Client: My target is a YCII-related domain-containing protein, or possibly one domain of it, and I have an 86-residue minibinder.

The target sequence: MEFDRFSVALLVLRDDAPELDEQAAGELQDAHMAHLASMHVSGAAVAGGPLRHGTFRGLTILTVDPDEARRLAEADPAVQAGRFRVEILPWMVPGGAMSFSNTFFPRSRADVS

The starting design: NKKKKGENKGKKEKKLKQRKKILAIIKATKANLEENLEYFEEKYEEDGDEETKAIVEALEEAIEILEAIIKRMEKTIEEMEEELEQ

Modelled complex:
């Protein structure tokens, strides 16, 4: 049996996340979304979205190995700003058990309002 | 109230420093996307693949979004600096 291999990037809200006013938080959110969309368009990310959890705030499924996934996820402006830290989880599923639609990631808050 | 005025100025200075830090981070994000764009532009010149062209166009659009964010942040920072000088 063959397996498909992914890396799961989990965004974890930091205890020391900076307090931002509404405008700065929105600008950071837009840049964060642009970063996620760029990973999707280049083929590195195949799915993702927000999590409805107190501390775990985002999940992205990537097609690259865990080291490359960490590099890409840590380049996220929301991680760089100290809002999130990243957990990378190697993930295997039976070959062909999953498929991902060709739906673009939203690029900014304007894409989902 | 001298103590309250000093606290308000200190809060504004902290907000300004925070925005400058975030601006530098977002500029780095744009630079990363520009590296990706350059890679896919070269790939498109080599393969002529319409899927590669679509990637190039999507990256150009994401970069435009970041450029608009950067422009707004630079304007906001300039305004905050002017308020602190007054």
């Amino acid at each position: 049996m063959e397996f498909d291999r992914f890396s799961v990037a989990l965004l974890v809200l930091r205890d020391d996340a900076p307090e931002l006013d509404e405008q700065a938080a929105g600008e950071l959110q837009d840049a964060h979304m642009a970063h996620l969309a760029s990973m999707h368009v280049s083929g590195a990310a195949v799915a993702g979205g927000p999590l409805r959890h107190g501390t775990f705030r985002g999940l992205t499924i990537l097609t690259v190995d865990p080291d490359e996934a960490r590099r890409l996820a840590e380049a996220d402006p929301a991680v760089q700003a100290g809002r999130f830290r990243v957990e990378i989880l190697p993930w295997m599923v039976p070959g062909g058990a999953m498929s991902f639609s060709n739906t673009f990631f939203p690029r900014s808050r304007a894409d989902v309002s | 109230n001298k103590k309250k005025k000093g606290e308000n100025k200190g809060k504004k200075e902290k907000k300004l420093k925070q925005r400058k830090k975030i601006l530098a981070i977002i500029k780095a994000t744009k630079a990363n996307l520009e590296e990706n764009l350059e890679y896919f532009e070269e790939k498109y010149e080599e393969d002529g693949d319409e899927e590669t062209k679509a990637i190039v166009e999507a990256l150009e659009e994401a970069i435009e979004i970041l450029e608009a964010i950067i422009k707004r942040m630079e304007k906001t920072i300039e305004e905050m600096e002017e308020e602190l000088e007054q």

Where does the binder sit?

Consultant: On a mostly helical site. Binder helix 1 meets the target's loop at Leu20 and Asp21, its helical face from Glu27 to Ser42, and a patch formed by Pro77, Gln80 and Ala81. Helix 2 follows the target from Gln23 to Val41 and reaches its loop residues Arg107 and Ser108. However plausible, all these structures and binding effects are computed, not measured. Each round is compared with the baseline, meaning the best design so far.

Client: Could you tell me whether I26G improves the binder's affinity for the target?

Consultant: No, predicted affinity drops sharply. Ile26, on binder helix 1, rests against target Ala31, whereas glycine holds no lasting contact. On helix 2, Leu59 also loses target Ser38, and Leu66 loses target Ala34. Removing the side chain probably leaves a hollow, and glycine may loosen the helix too.

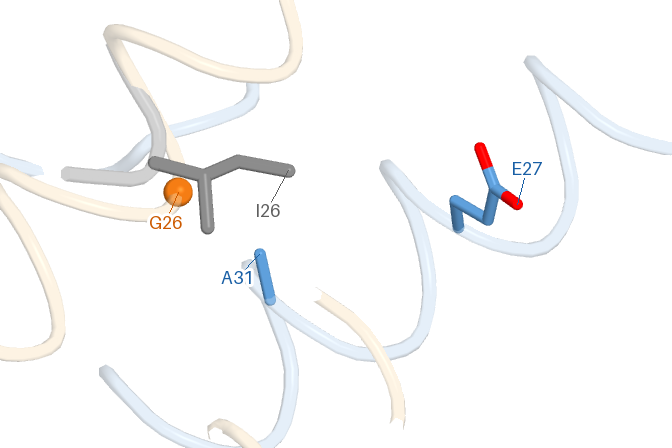
I26G beside target Glu27 and Ala31, with the old side chain in gray, the new in orange and the target's residues in blue. In every panel, a dashed line is a polar contact in that particular model; a bond that most other predictions lack is treated as absent in the text.

Client: Should I expect M73K to leave binding intact, or alter it?

Consultant: Expect it to alter binding, much for the worse. Met73, on binder helix 2, lies against target Glu27. Lysine keeps that contact and adds a salt bridge, while binder Asn36 gains a hydrogen bond to target Ser38 and binder Glu61 settles against target Arg107. But binder Arg19 loses its own bridge to Glu27, and binder Thr76 its hydrogen bond to target Gln23. The new charge pair may simply displace an existing one.

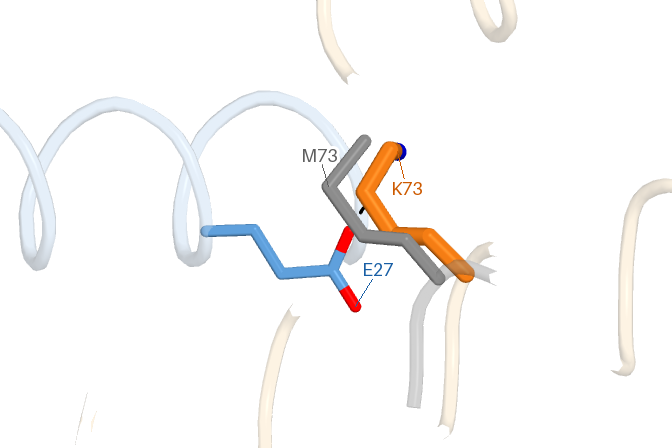
M73K next to target Glu27.

Client: True or false: I25Y would boost affinity.

Consultant: False; predicted affinity goes far down. Ile25, on binder helix 1, nestles against target Pro77, Gln80 and Ala81. With tyrosine, the binder cannot be placed reliably, so there are no new contacts to interpret. The ring may be too bulky for that patch.

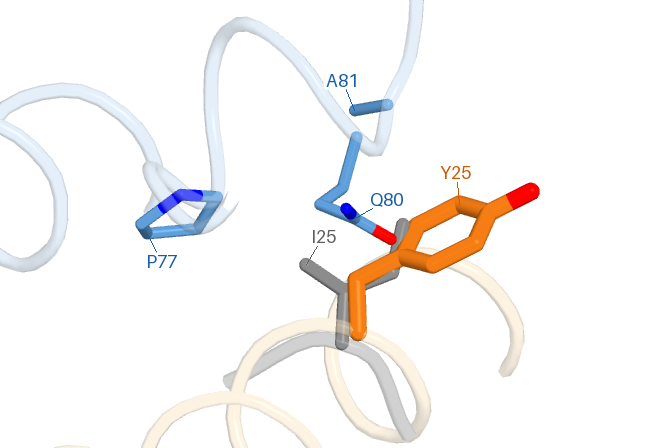
I25Y with target Pro77, Gln80 and Ala81.

Client: Should L66A be avoided?

Consultant: Yes, modelled binding drops steeply. Leu66, on binder helix 2, covers target Ala31 and Ala34, and the variant has no trustworthy bound arrangement. Those small target side chains presumably need a partner long enough to reach them, which another alanine is not.

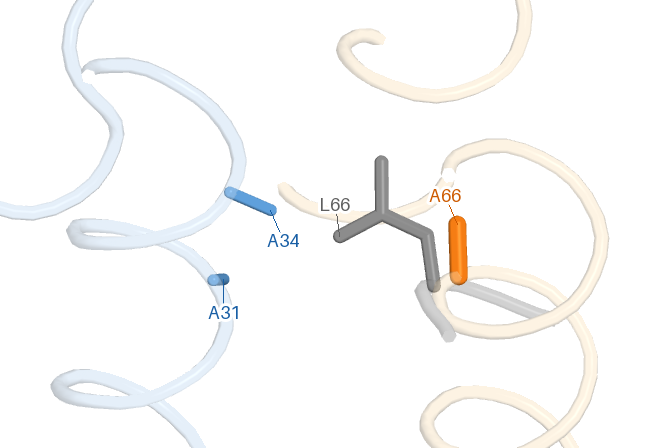
L66A laid onto the earlier design's pose, with target Ala31 and Ala34.

Client: Does the binder bind the target better with I55Y?

Consultant: No, it is predicted to bind far worse. Ile55, on binder helix 2, touches target Val41. So does tyrosine, and binder Asn36 even gains a hydrogen bond to target Ser38. The contacts don't explain this loss.

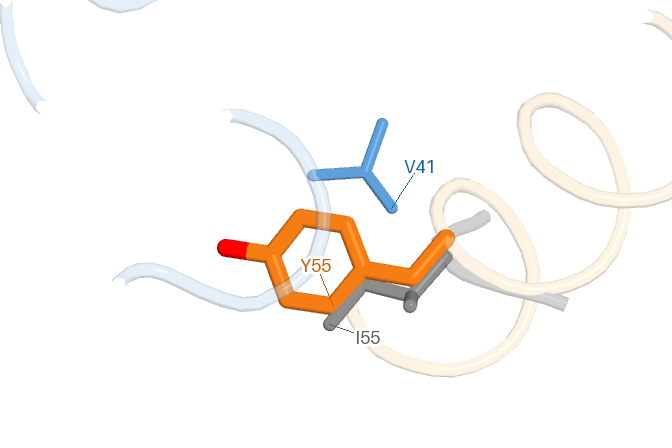
I55Y alongside target Val41.

Client: Does E61R reduce the binder's affinity?

Consultant: Yes, it greatly reduces predicted affinity. Glu61, on binder helix 2, forms a salt bridge with target Arg107, which the new arginine only grazes. Bringing two positive charges together is the likely problem.

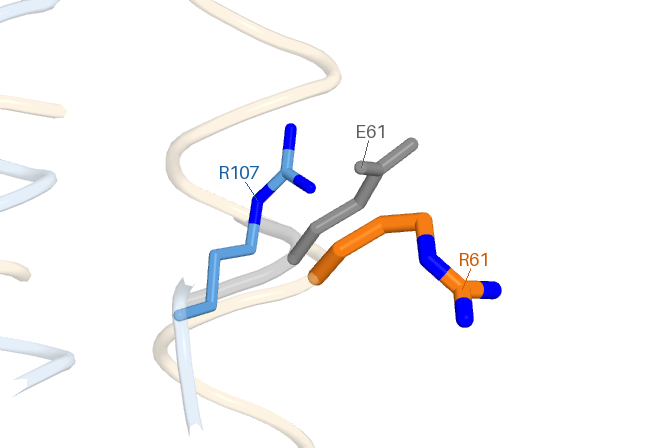
E61R near target Arg107.

Client: I'd like to know whether L59H improves affinity.

Consultant: No, computed affinity is about steady. Leu59, on binder helix 2, leans on target Ser38 and Val41. Histidine gives up Val41 but stays against Ser38 and hydrogen-bonds to it, as binder Asn36 now does too. The polar gains may offset the lost nonpolar contact. The starting design remains the baseline.

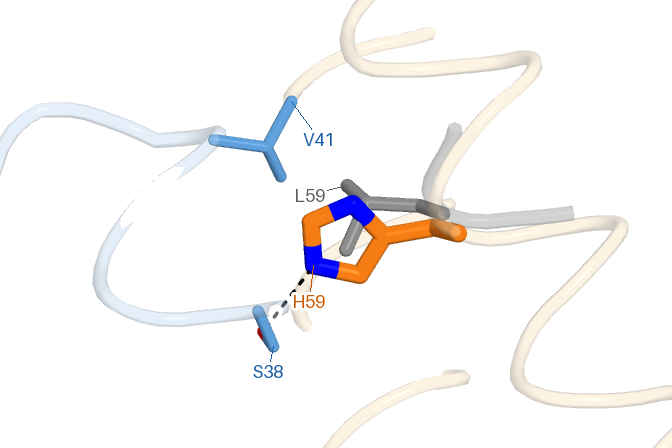
L59H with target Ser38 and Val41.

Client: Should I expect I26L to preserve binding, or shift it?

Consultant: Shift it, and the prediction is far worse. Binder Ile26 has a defined seat on target Ala31, but the leucine variant finds no dependable position on the target. The two residues share size and hydrophobicity and differ in branching. Together with the glycine round, that suggests this spot needs isoleucine's particular shape.

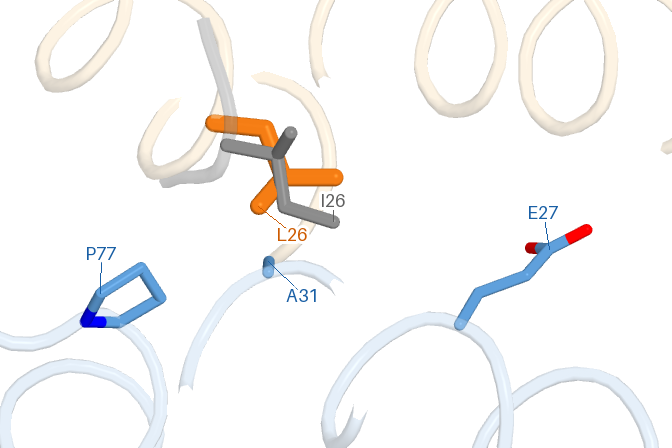
I26L among target Glu27, Ala31 and Pro77.

Client: True or false: R19H would boost affinity.

Consultant: True, predicted affinity goes up a great deal, and this becomes the baseline. Arg19, on binder helix 1, forms salt bridges with target Asp21 and Glu27. Histidine instead hydrogen-bonds to Asp21 and fits against target Asp21, Gln23 and Ala24. Target Glu27 now pairs with binder Arg72 and touches binder Ile26, while binder Ile69 reaches target Ala31. My inference is that the compact ring allows a closer fit and frees Glu27 for another partner.

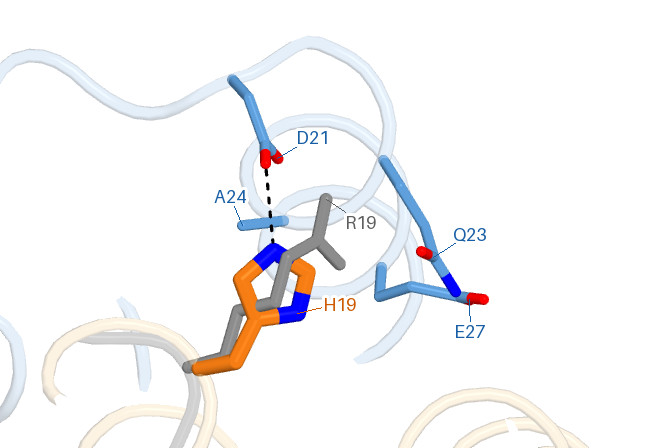
R19H with target Asp21, Gln23, Ala24 and Glu27.

Client: On that baseline, should T76V be avoided?

Consultant: Yes, predicted binding drops. Thr76, on binder helix 2, touches target Gln23 and hydrogen-bonds to it. Valine is similar in shape but lacks the hydroxyl, and hardly meets Gln23. Binder His19 also loses its packing against target Asp21. A new salt bridge from binder Arg72 to target Asp30 apparently fails to compensate, so threonine stays.

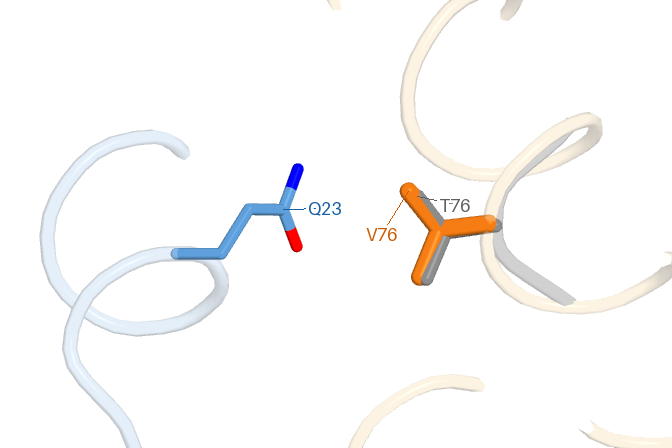
T76V beside target Gln23.

Client: Does the binder bind better with E61D?

Consultant: No, about the same in the predictions. Both glutamate and aspartate at binder position 61 form the salt bridge with target Arg107. The long, flexible arginine can probably accommodate the shorter acid.

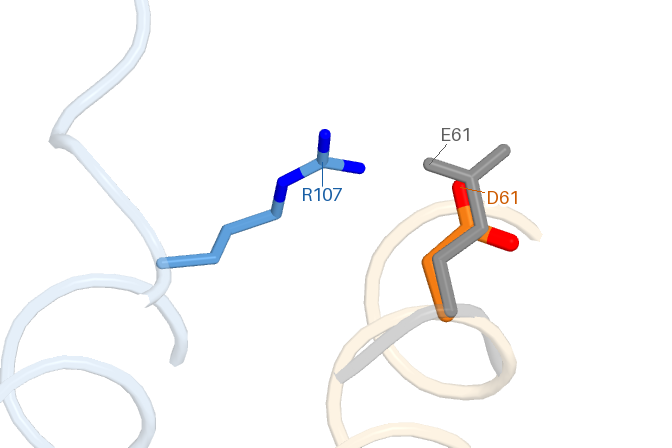
E61D next to target Arg107.

Client: Does L33M reduce affinity?

Consultant: No, it leaves computed affinity roughly as is. Leu33, on binder helix 1, sits against target Ser38, and methionine offers similar nonpolar bulk for the same contact. Binder Ile26 loses touch with target Glu27, at no evident cost.

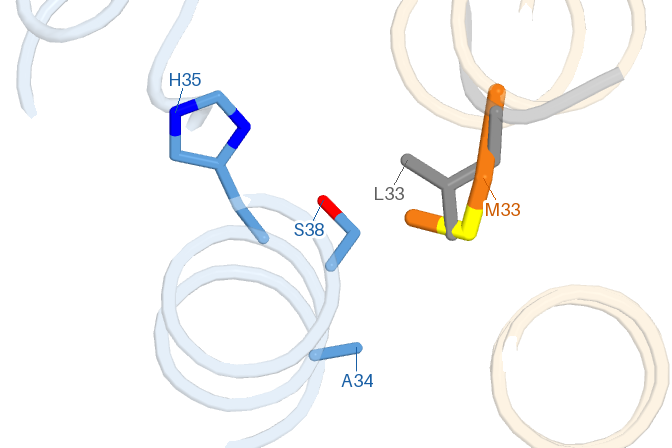
L33M with target Ala34, His35 and Ser38.

Client: Can you tell me whether Q18D improves affinity?

Consultant: No, predicted affinity holds about steady. Gln18, on binder helix 1, lies on target Leu20 and hydrogen-bonds to the backbone of target Glu19. Aspartate keeps the first contact and loses the second, but binder Lys14 now bonds to that backbone, which may make up the difference.

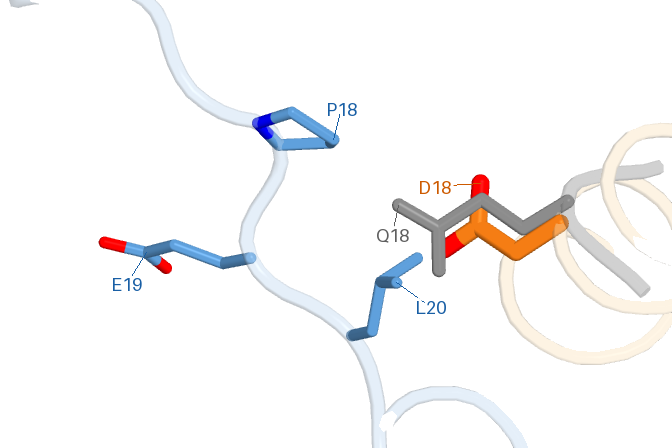
Q18D near target Pro18, Glu19 and Leu20.

Client: Should I expect I25L to leave binding intact, or alter it?

Consultant: Alter it, with a large predicted loss. Binder Ile25 spans target Pro77, Gln80 and Ala81, while leucine keeps only the latter two. Since tyrosine also fares badly here, isoleucine's branch close to the backbone probably matters for fitting against the proline.

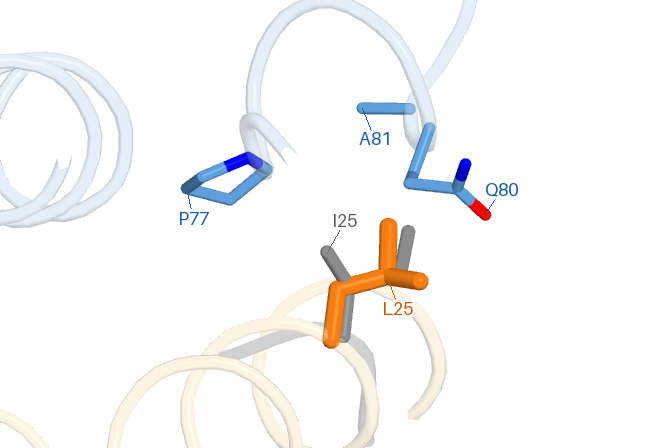
I25L with target Pro77, Gln80 and Ala81.

Client: True or false: A62L would boost affinity.

Consultant: True, modelled affinity goes up, and A62L joins R19H in the baseline. Ala62, on binder helix 2, makes no consistent contact with the target. Leucine reaches target Ala34, Ala37, Ser38 and Arg107, although binder Leu59 lets go of Ser38. The larger nonpolar side chain seems to fill unused space between the target's helix and its Arg107 loop.

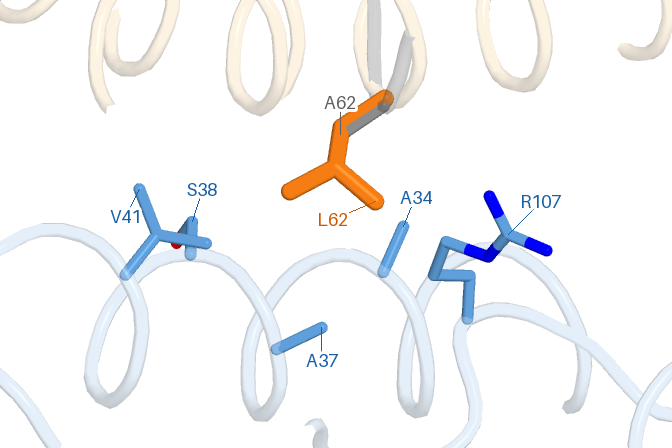
A62L among target Ala34, Ala37, Ser38, Val41 and Arg107.

Client: With Leu62 in the binder, should L33I be avoided?

Consultant: Not necessarily; it's predicted to be neutral. Isoleucine at binder position 33 meets target Ser38 as leucine does, and binder Leu59 regains its contact with that serine. With methionine also tolerated, this position seems less particular about shape than binder positions 25 and 26.

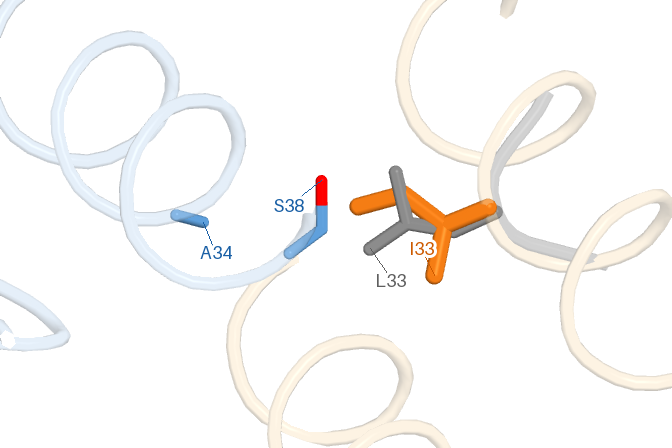
L33I beside target Ala34 and Ser38.

Client: Does the binder bind better with E61Q?

Consultant: No, expected binding is about the same. Binder Glu61's salt bridge disappears, and glutamine scarcely brushes target Arg107. So the bridge looks dispensable, at least with binder Leu62 also touching that arginine. The damage from E61R may owe more to repulsion or bulk than to the missing bridge, though the baselines differ.

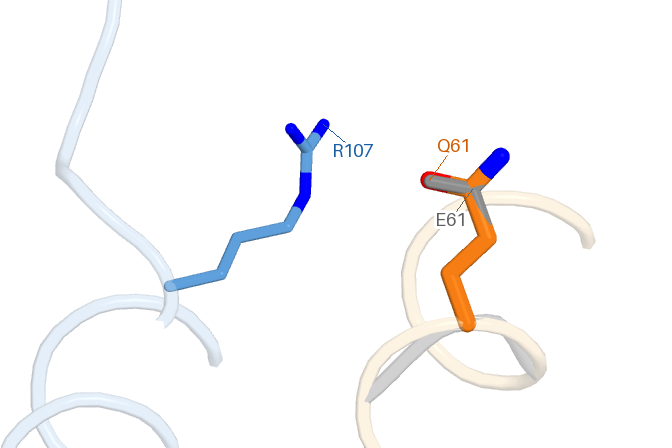
E61Q near target Arg107.

Client: Does I55H reduce affinity?

Consultant: No, predicted affinity stays much as it is. Histidine at binder position 55 rests on target Val41, as isoleucine does. A ring as such is therefore acceptable on this baseline.

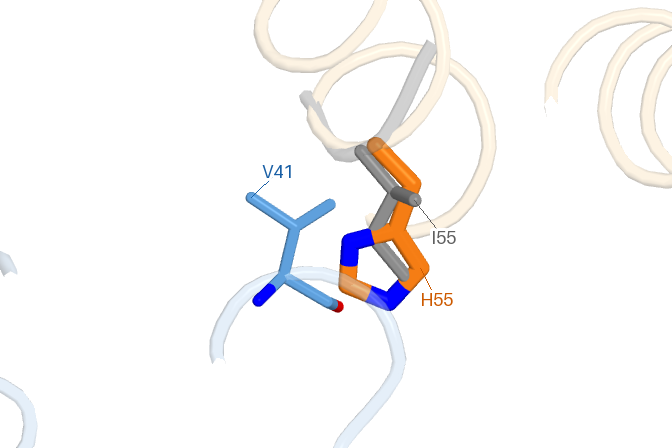
I55H alongside target Val41.

Client: Could you say whether I55Q improves affinity?

Consultant: No, computed affinity is essentially steady. Glutamine keeps binder Ile55's contact with target Val41 and adds a hydrogen bond to its backbone, which may only replace a bond to water. Of the replacements tried here, just tyrosine fares badly, perhaps because it is the largest, or because it enters an earlier baseline.

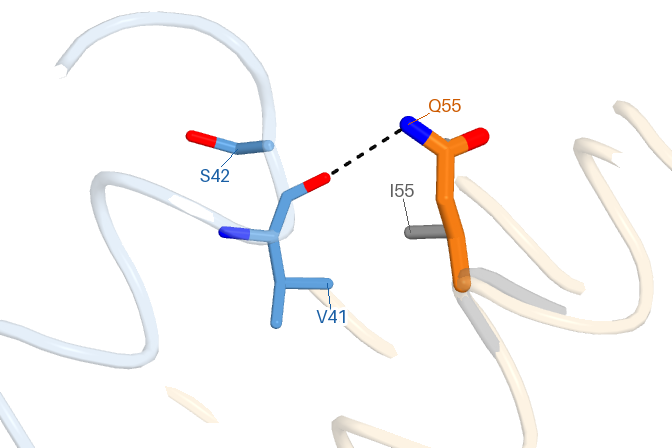
I55Q with target Val41 and Ser42.

Client: Which design comes out best overall?

Consultant: The one carrying R19H and A62L, with no other change. It is predicted to bind far better than the starting design, and its interface is modelled with confidence.

Its sequence: NKKKKGENKGKKEKKLKQHKKILAIIKATKANLEENLEYFEEKYEEDGDEETKAIVEALEELIEILEAIIKRMEKTIEEMEEELEQ

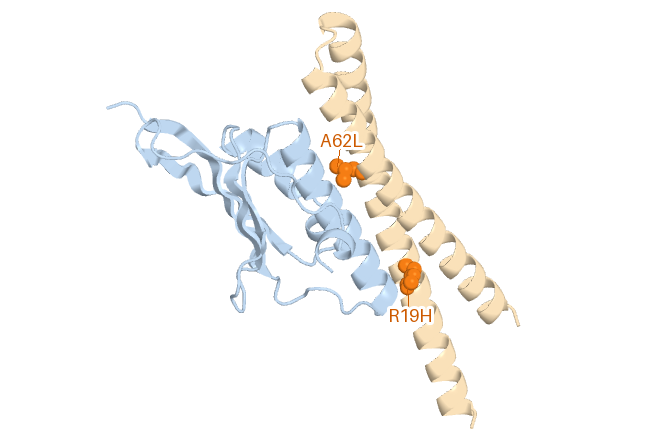
The whole final complex, with the target in pale blue, the binder in pale orange and the side chains changed by R19H and A62L as orange spheres.

Client: So what does this target want from a binder?

Consultant: The predictions favor a closely fitted nonpolar core. That means binder Ile25 on target Pro77, Gln80 and Ala81, binder Ile26 and Leu66 over target Ala31, and binder Leu62 reaching target Ala34, Ala37, Ser38 and Arg107. At one end they favor compact hydrogen-bonding side chains, with binder His19 at target Asp21 and binder Thr76 at target Gln23, alongside binder Arg72 and Met73 at target Glu27.

Other binder positions allow some choice on the baselines tried: glutamine or aspartate at 18, leucine, methionine or isoleucine at 33, isoleucine, histidine or glutamine at 55, leucine or histidine at 59, and either acid or glutamine at 61.

The predictions argue against shrinking binder Ile26 or Leu66, swapping either core isoleucine for leucine, placing tyrosine at 25 or 55, removing the hydroxyl at 76, and adding positive charge at 61 or 73. An extra salt bridge or hydrogen bond is no guarantee of a gain; what they favor most is a side chain that matches the local shape of the target.